User: This nanobody is designed against a heavy-metal-associated domain-containing protein from Burkholderia ubonensis. How does it sit?

Target: MGCQLDCDCRRNRSRRPDRTQLTGVVHTDRIEFTVVGAGKIHCSGCEARIRFALERLSGVQTVAADAKTQRVTVTFDPARLTPDQMQETLKEMGFDMGVLS

Starting design: QVQLQESGGGLVQAGGSLRLSCAASGTIDNIILEGWYRQAPGKEREFVAAIVDGRNTYYADSVKGRFTISRDNAKNTVYLQMNSLKPEDTAVYYCAVDRHNPESDTGDEYWGQGTQVTVSS

The predicted pose of the binder on its target:
Amino acid sequence: MGCQLDCDCRRNRSRRPDRTQLTGVVHTDRIEFTVVGAGKIHCSGCEARIRFALERLSGVQTVAADAKTQRVTVTFDPARLTPDQMQETLKEMGFDMGVLS
Amino acid sequence: QVQLQESGGGLVQAGGSLRLSCAASGTIDNIILEGWYRQAPGKEREFVAAIVDGRNTYYADSVKGRFTISRDNAKNTVYLQMNSLKPEDTAVYYCAVDRHNPESDTGDEYWGQGTQVTVSS
């Protein structure tokens, strides 16, 4: 992608502010939650509601929710979002989550 | 397809201990979660403790340090050791299992009938 090339591409001698000095690796964490509470993910409607609620949090990249396995998997920017914030959002919706990984 | 039989409830003095048992039989493969839940009169059923994937344990904050969940793989039995019991622990305790049914590709819930725990002050 063009953005990746711009991070390390050599330009003329007058470089724009060098993002490379402050940026290196794009940090993305993955976390998997399991429903431990009595309120379970019952159907695709519950899955969609969970995806919608988590996707509006700043820093979320992808969300998967699965009623068959009671798992919610999120990829996110750990500089912008914590596991506690995701767990609290899910708890407000009626889902008590445990962190698997 | 999964049958759960709870035992071990009863009346105990505050500060005492009880051990609940949940024996599972039937189709016990593909278990996602084995757990304990409780319901006091006039309250919603709440999470107490769970084992996920036969390995990871989770506890409600209100019971951490006092309750321990464990399982005996040979007996297909899950236990809840309850120590330092308080009157607020008084409830009907339910064993539950979540199973991924591979034939129907569904998540299935199974519940025991419940066992009464009464903690007197």

Model: Numbering runs sequentially along each chain, without an antibody scheme. The binder's L33, Y37, F47 and Y58 gather around target loop residue V36, while Y37 and Y58 hydrogen-bond to the backbone of target V36 and V99, respectively. In CDR2, D53 forms a salt bridge with target R71, and in CDR3, D98 and E109 meet target K40. All structures and binding effects here are computed rather than measured, and may be mistaken.

User: With that design as the reference, is the E109Y mutant predicted to be a stronger binder?

Model: No, far weaker. The binder's E109 lies against target K40, an acid beside a base. Tyrosine removes the charge and adds a bulky ring, either of which could matter, but the mutant has no reliable pose to inspect.

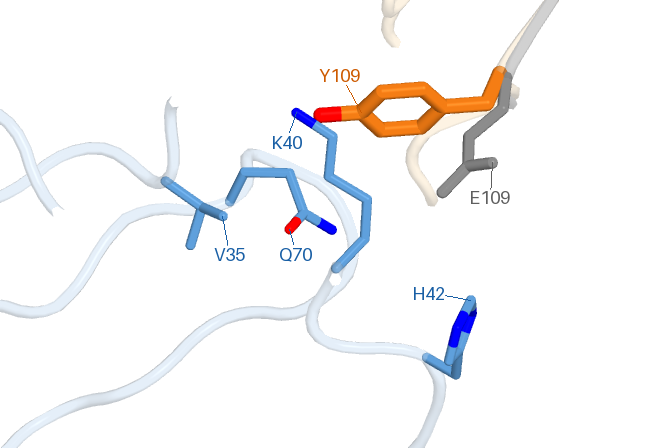
E109Y near target K40 and Q70, with the old side chain gray, the new one orange and target residues blue. In every panel, a dashed line is a polar contact in that particular model; only those that persist from model to model count as bonds in the text.

User: Does L33I+T106W impair predicted binding?

Model: Yes, severely. L33 in CDR1 rests on target V36, while T106 in CDR3 only grazes target K68. Isoleucine branches closer to the backbone and tryptophan is much larger than threonine, so either might fit poorly. The model cannot place this mutant with confidence.

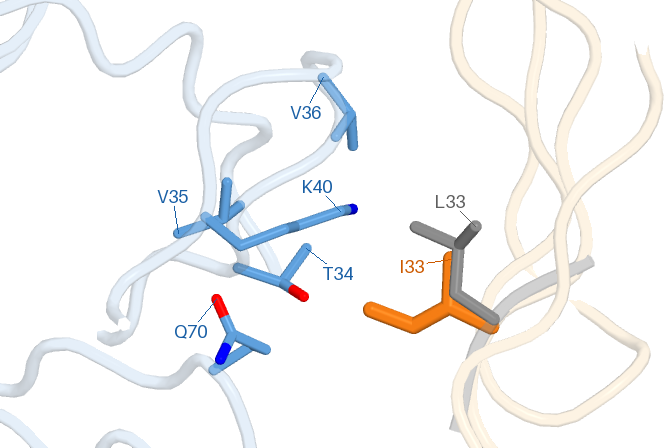
L33I beside target T34, V35 and V36.

User: I'm tempted to drop V52G+G107R. Would that mean missing a better binder?

Model: No, drop it; predicted binding declines sharply. Glycine removes the CDR2 side chain that leans on target T34. Arginine puts a positive charge where the binder's G107 skims target A67 and K68, which may repel the lysine. The pose is uncertain, and the two effects cannot be separated.

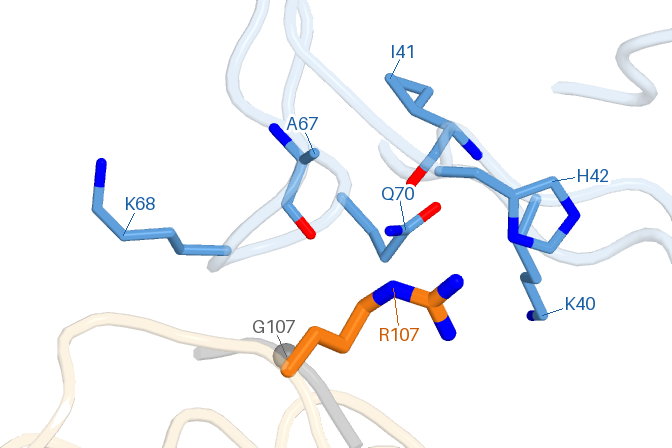
G107R near target K40, A67 and K68.

User: Is D98L a gain-of-affinity substitution in the model?

Model: No, it greatly reduces predicted affinity. The binder's D98 touches target K40 and forms a salt bridge with it. Leucine cannot pair with that charge and apparently offers nothing in exchange, though no dependable pose emerges.

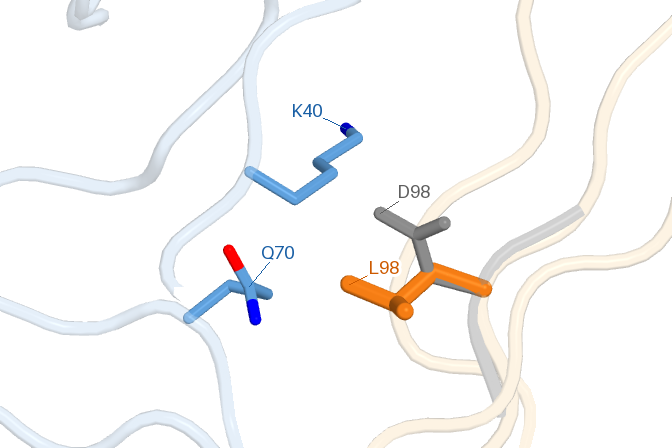
D98L beside target K40 and Q70.

User: Is I32D+L33E an upgrade over the reference?

Model: No, it is a large predicted downgrade, with no settled pose. These CDR1 residues lie against target T69 and V36, respectively. Burying an acid without a partner is costly, which may count especially against glutamate beside the valine, but neither change is tested alone.

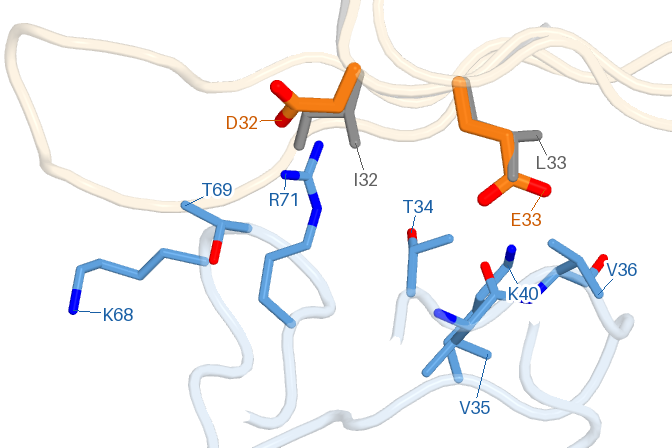
I32D+L33E near target V36, T69 and R71.

User: Up, down or flat: how does L33I+D53G affect computed binding?

Model: Far down. Isoleucine reshapes the side chain touching target V36, and glycine gives up the salt bridge to target R71. The placement is unreliable. Both mutants carrying L33I fare badly, which casts suspicion on it without isolating it.

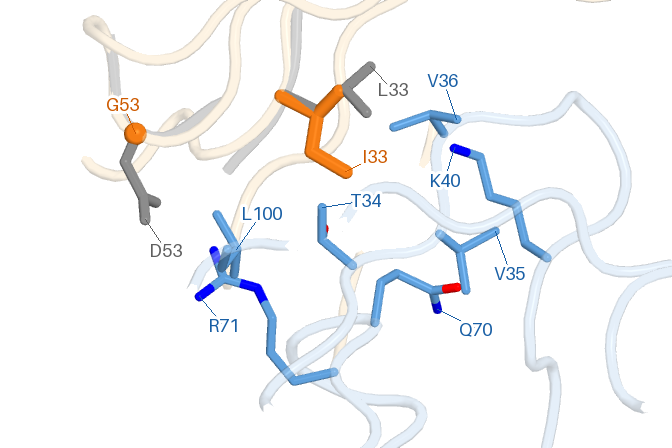
L33I+D53G with target V36, R71 and L100.

User: Is the E109L mutant expected to bind more strongly than the reference?

Model: No, much more weakly. Leucine loses the contact with target K40 and finds no lasting replacement. The binder shifts: its I32, D53 and Y58 leave target T69, R71 and T34, respectively. Its A50 reaches target V36 and its D61 pairs with target helix residue K91, but that lysine also comes close to the binder's like-charged K64. With tyrosine also doing poorly, position 109 seems to need its acid.

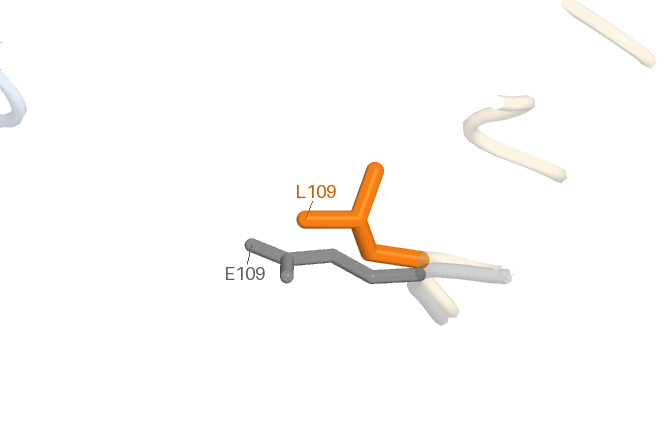
E109L, with no target residue close enough to be drawn.

User: Does Y58W impair binding in the prediction?

Model: Yes, badly. Y58 in CDR2 nestles against target T34, V36, G98 and V99 and hydrogen-bonds to the V99 backbone. Tryptophan is larger and lacks the hydroxyl, so it probably cannot reproduce that fit. No convincing pose is found.

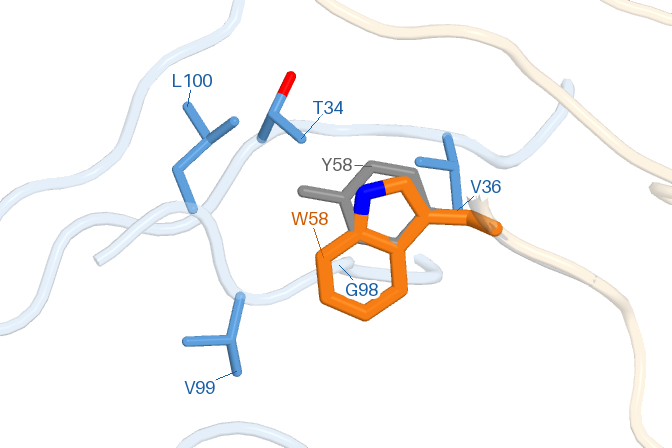
Y58W among target T34, V36, G98 and V99.

User: Would skipping D98F mean missing a better binder?

Model: Yes, keep it; it is predicted to bind better and becomes the reference. The salt bridge to target K40 goes, but the ring still touches K40 and also reaches target K68 and Q70. The binder's Y37 gains a hydrogen bond to K40, and its D105 a salt bridge to K68. Since leucine does poorly here, hydrophobicity alone is an unlikely explanation. The broad, flat ring may better span these long side chains.

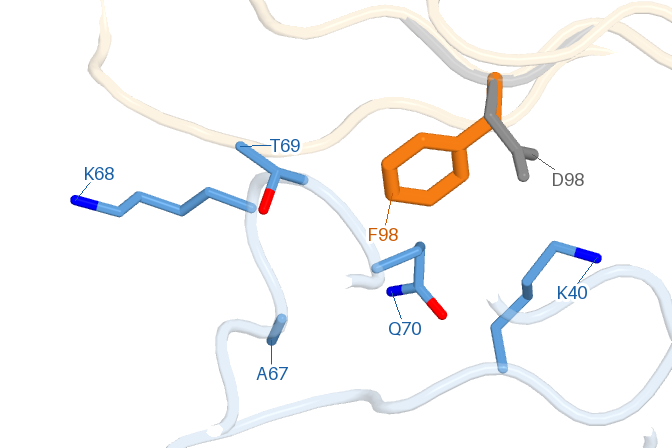
D98F beside target K40, K68 and Q70.

User: On that new reference, does V52N bring a gain in predicted affinity?

Model: No, a steep loss. The binder's V52 sits against T34 on a target strand. Asparagine puts a polar amide in place of a compact hydrophobic group, plausibly spoiling that contact, although its pose is too uncertain to tell.

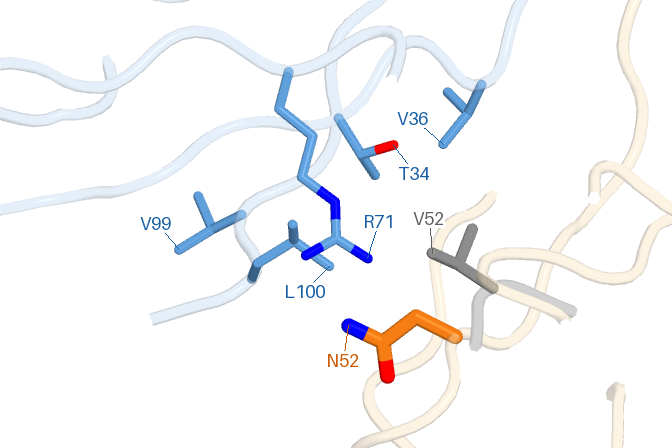
V52N near target T34, V36 and L100.

User: Is V52L an upgrade, then?

Model: No, it is a major downgrade in the model, again without a trustworthy pose. Leucine stays hydrophobic but is longer and branches differently. Together with the asparagine result, this suggests that the spot beside target T34 suits valine's particular shape.

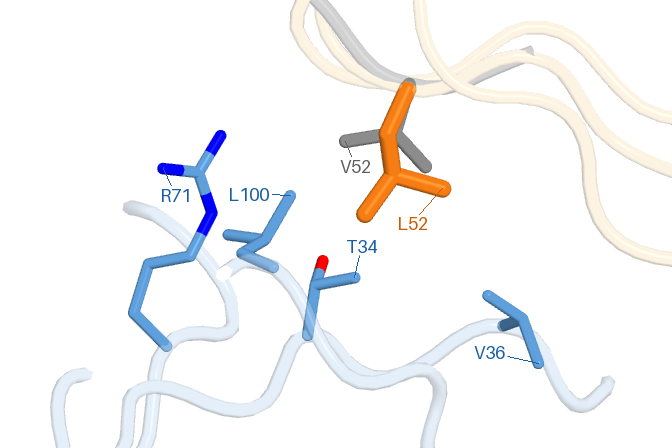
V52L near target T34, V36 and R71.

User: Up, down or flat for D53P?

Model: Predicted binding goes well down. Proline loses the salt bridge to target R71 and makes no stable contact itself. The binder's V52 also comes off target T34, and its F98 off target K68. Proline's rigid backbone may distort CDR2, so the missing charge need not be the cause.

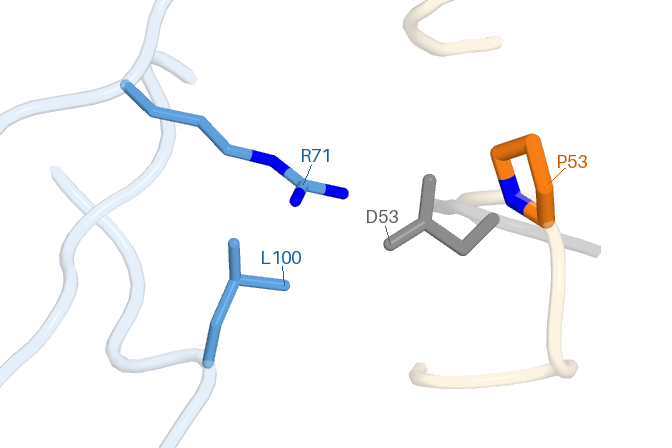
D53P near target R71 and L100.

User: Is I32V+L33F a stronger binder than the reference?

Model: No, it is computed to be far weaker, and its position on the target is unresolved. Valine shortens the side chain touching target T69, while phenylalanine may crowd target V36. Keeping both CDR1 residues hydrophobic is evidently not enough.

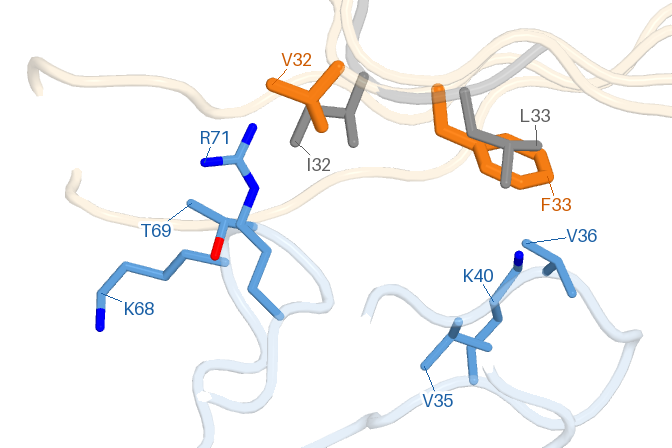
I32V+L33F near target V36, T69 and R71.

User: Does D53G+G107L impair modelled binding?

Model: No, it improves it, and this mutant becomes the reference, with D98F retained. G53 gives up the salt bridge to target R71 and only brushes target L100. L107, where glycine scarcely reached target K68, forms a backbone-to-backbone hydrogen bond with that residue and lies against target T69 and Q70.

The pose shifts too. The binder's I32 moves from target T69 to T34 and L100, its V52 gains target G98, and its Y37 loses contact with target G37 and A38. Leucine may anchor CDR3 while glycine lets CDR2 settle, but neither earns the credit alone. The R71 salt bridge does appear dispensable in this setting.

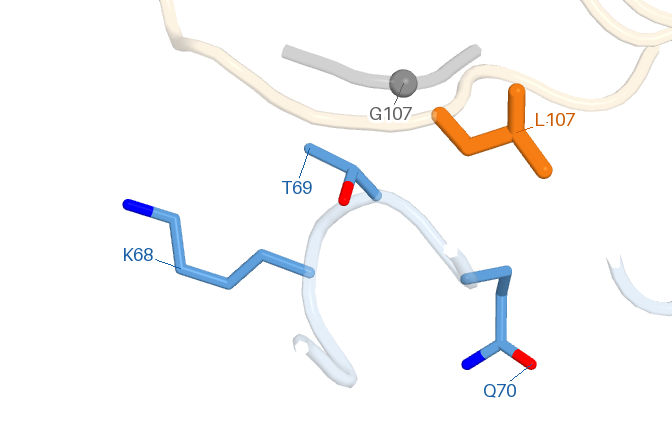
G107L beside target K68, T69 and Q70.

User: If I drop G54R+F98K, do I miss a better binder?

Model: No, it is predicted to bind about the same, so the reference stays. Neither glycine nor arginine at binder position 54 holds a contact with the target. F98 only grazes target K40 in the shifted pose, and lysine only grazes target V35. The ring seems to matter less in this arrangement.

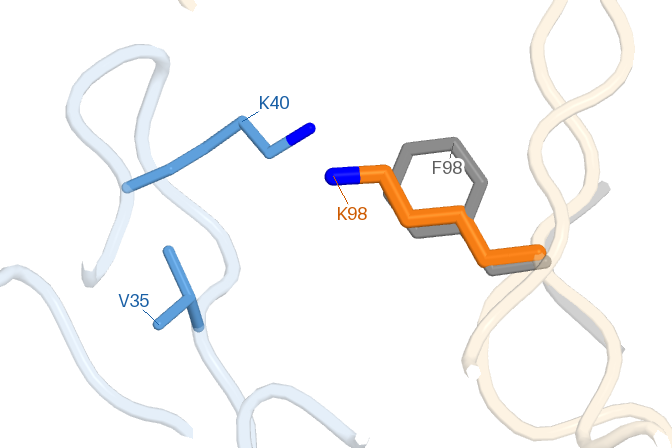
F98K near target V35 and K40.

User: Is S104K a gain-of-affinity substitution?

Model: No, predicted affinity is essentially unchanged, and it is not carried forward. Serine and lysine at this CDR3 position both make only glancing contact with target K68. The added charge can probably stay out in solvent.

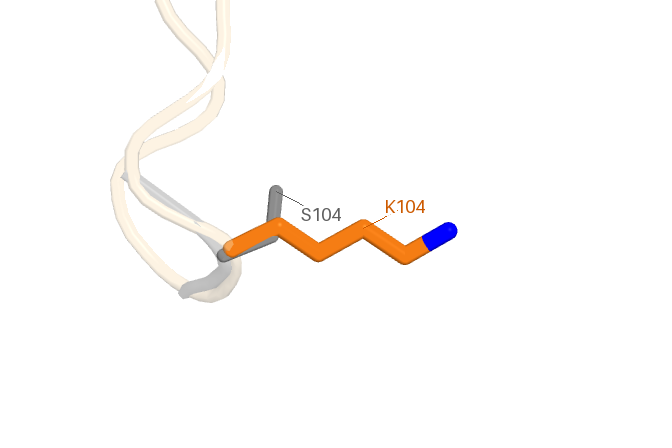
S104K, with no target residue within drawing range.

User: Is G53P an upgrade over the reference?

Model: No, it is a large predicted downgrade. Proline loses glycine's faint contact with target L100, and the pose slides. The binder's I32 leaves target T34 and L100 for T69, its V52 leaves T34, and its Y37 regains target G37 and A38. Proline pulls V52 off T34 whether it replaces aspartate or glycine, which points to a backbone constraint.

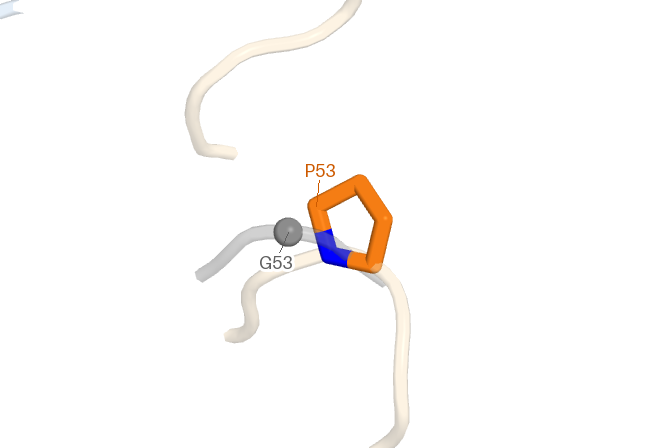
G53P, shown without target residues because none lies near enough.

User: Which design comes out best overall?

Model: The one carrying D53G+D98F+G107L. It is predicted to bind far better than the starting design, with a confidently modelled interface.

Final design: QVQLQESGGGLVQAGGSLRLSCAASGTIDNIILEGWYRQAPGKEREFVAAIVGGRNTYYADSVKGRFTISRDNAKNTVYLQMNSLKPEDTAVYYCAVFRHNPESDTLDEYWGQGTQVTVSS

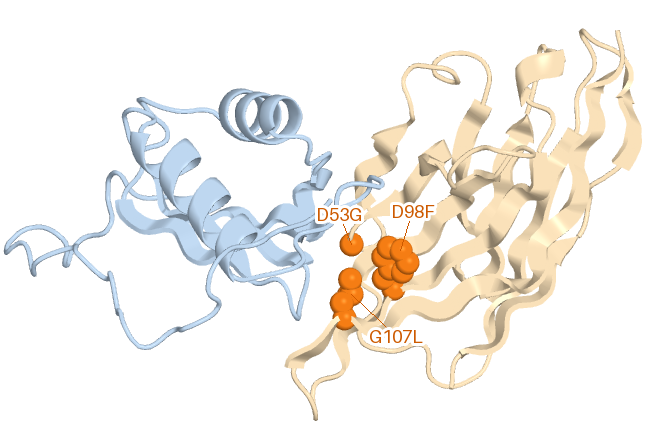
The whole final complex, with the target pale blue, the binder pale orange and side chains that differ from the start as orange spheres.

User: So what does this target want from a binder?

Model: The predictions favor closely fitted hydrophobic side chains over target T34, V36 and L100, supplied by the binder's I32, L33, F47 and V52. Polar groups hold the target's backbone: binder Y37 bonds to V36, and binder N56 and Y58 to V99. In CDR3, they favor an acid at 109, which ends up in a salt bridge with target K40, and leucine at 107 against the target's K68 to Q70 stretch, tested only together with glycine at 53.

Phenylalanine at binder position 98 helps in the earlier pose, where leucine does not, but after the shift 54, 98 and 104 look tolerant. The predictions argue against proline at 53, asparagine or leucine at 52, tryptophan at 58 and tyrosine or leucine at 109. They also discourage altering CDR1 positions 32 and 33, though that evidence comes only from paired substitutions.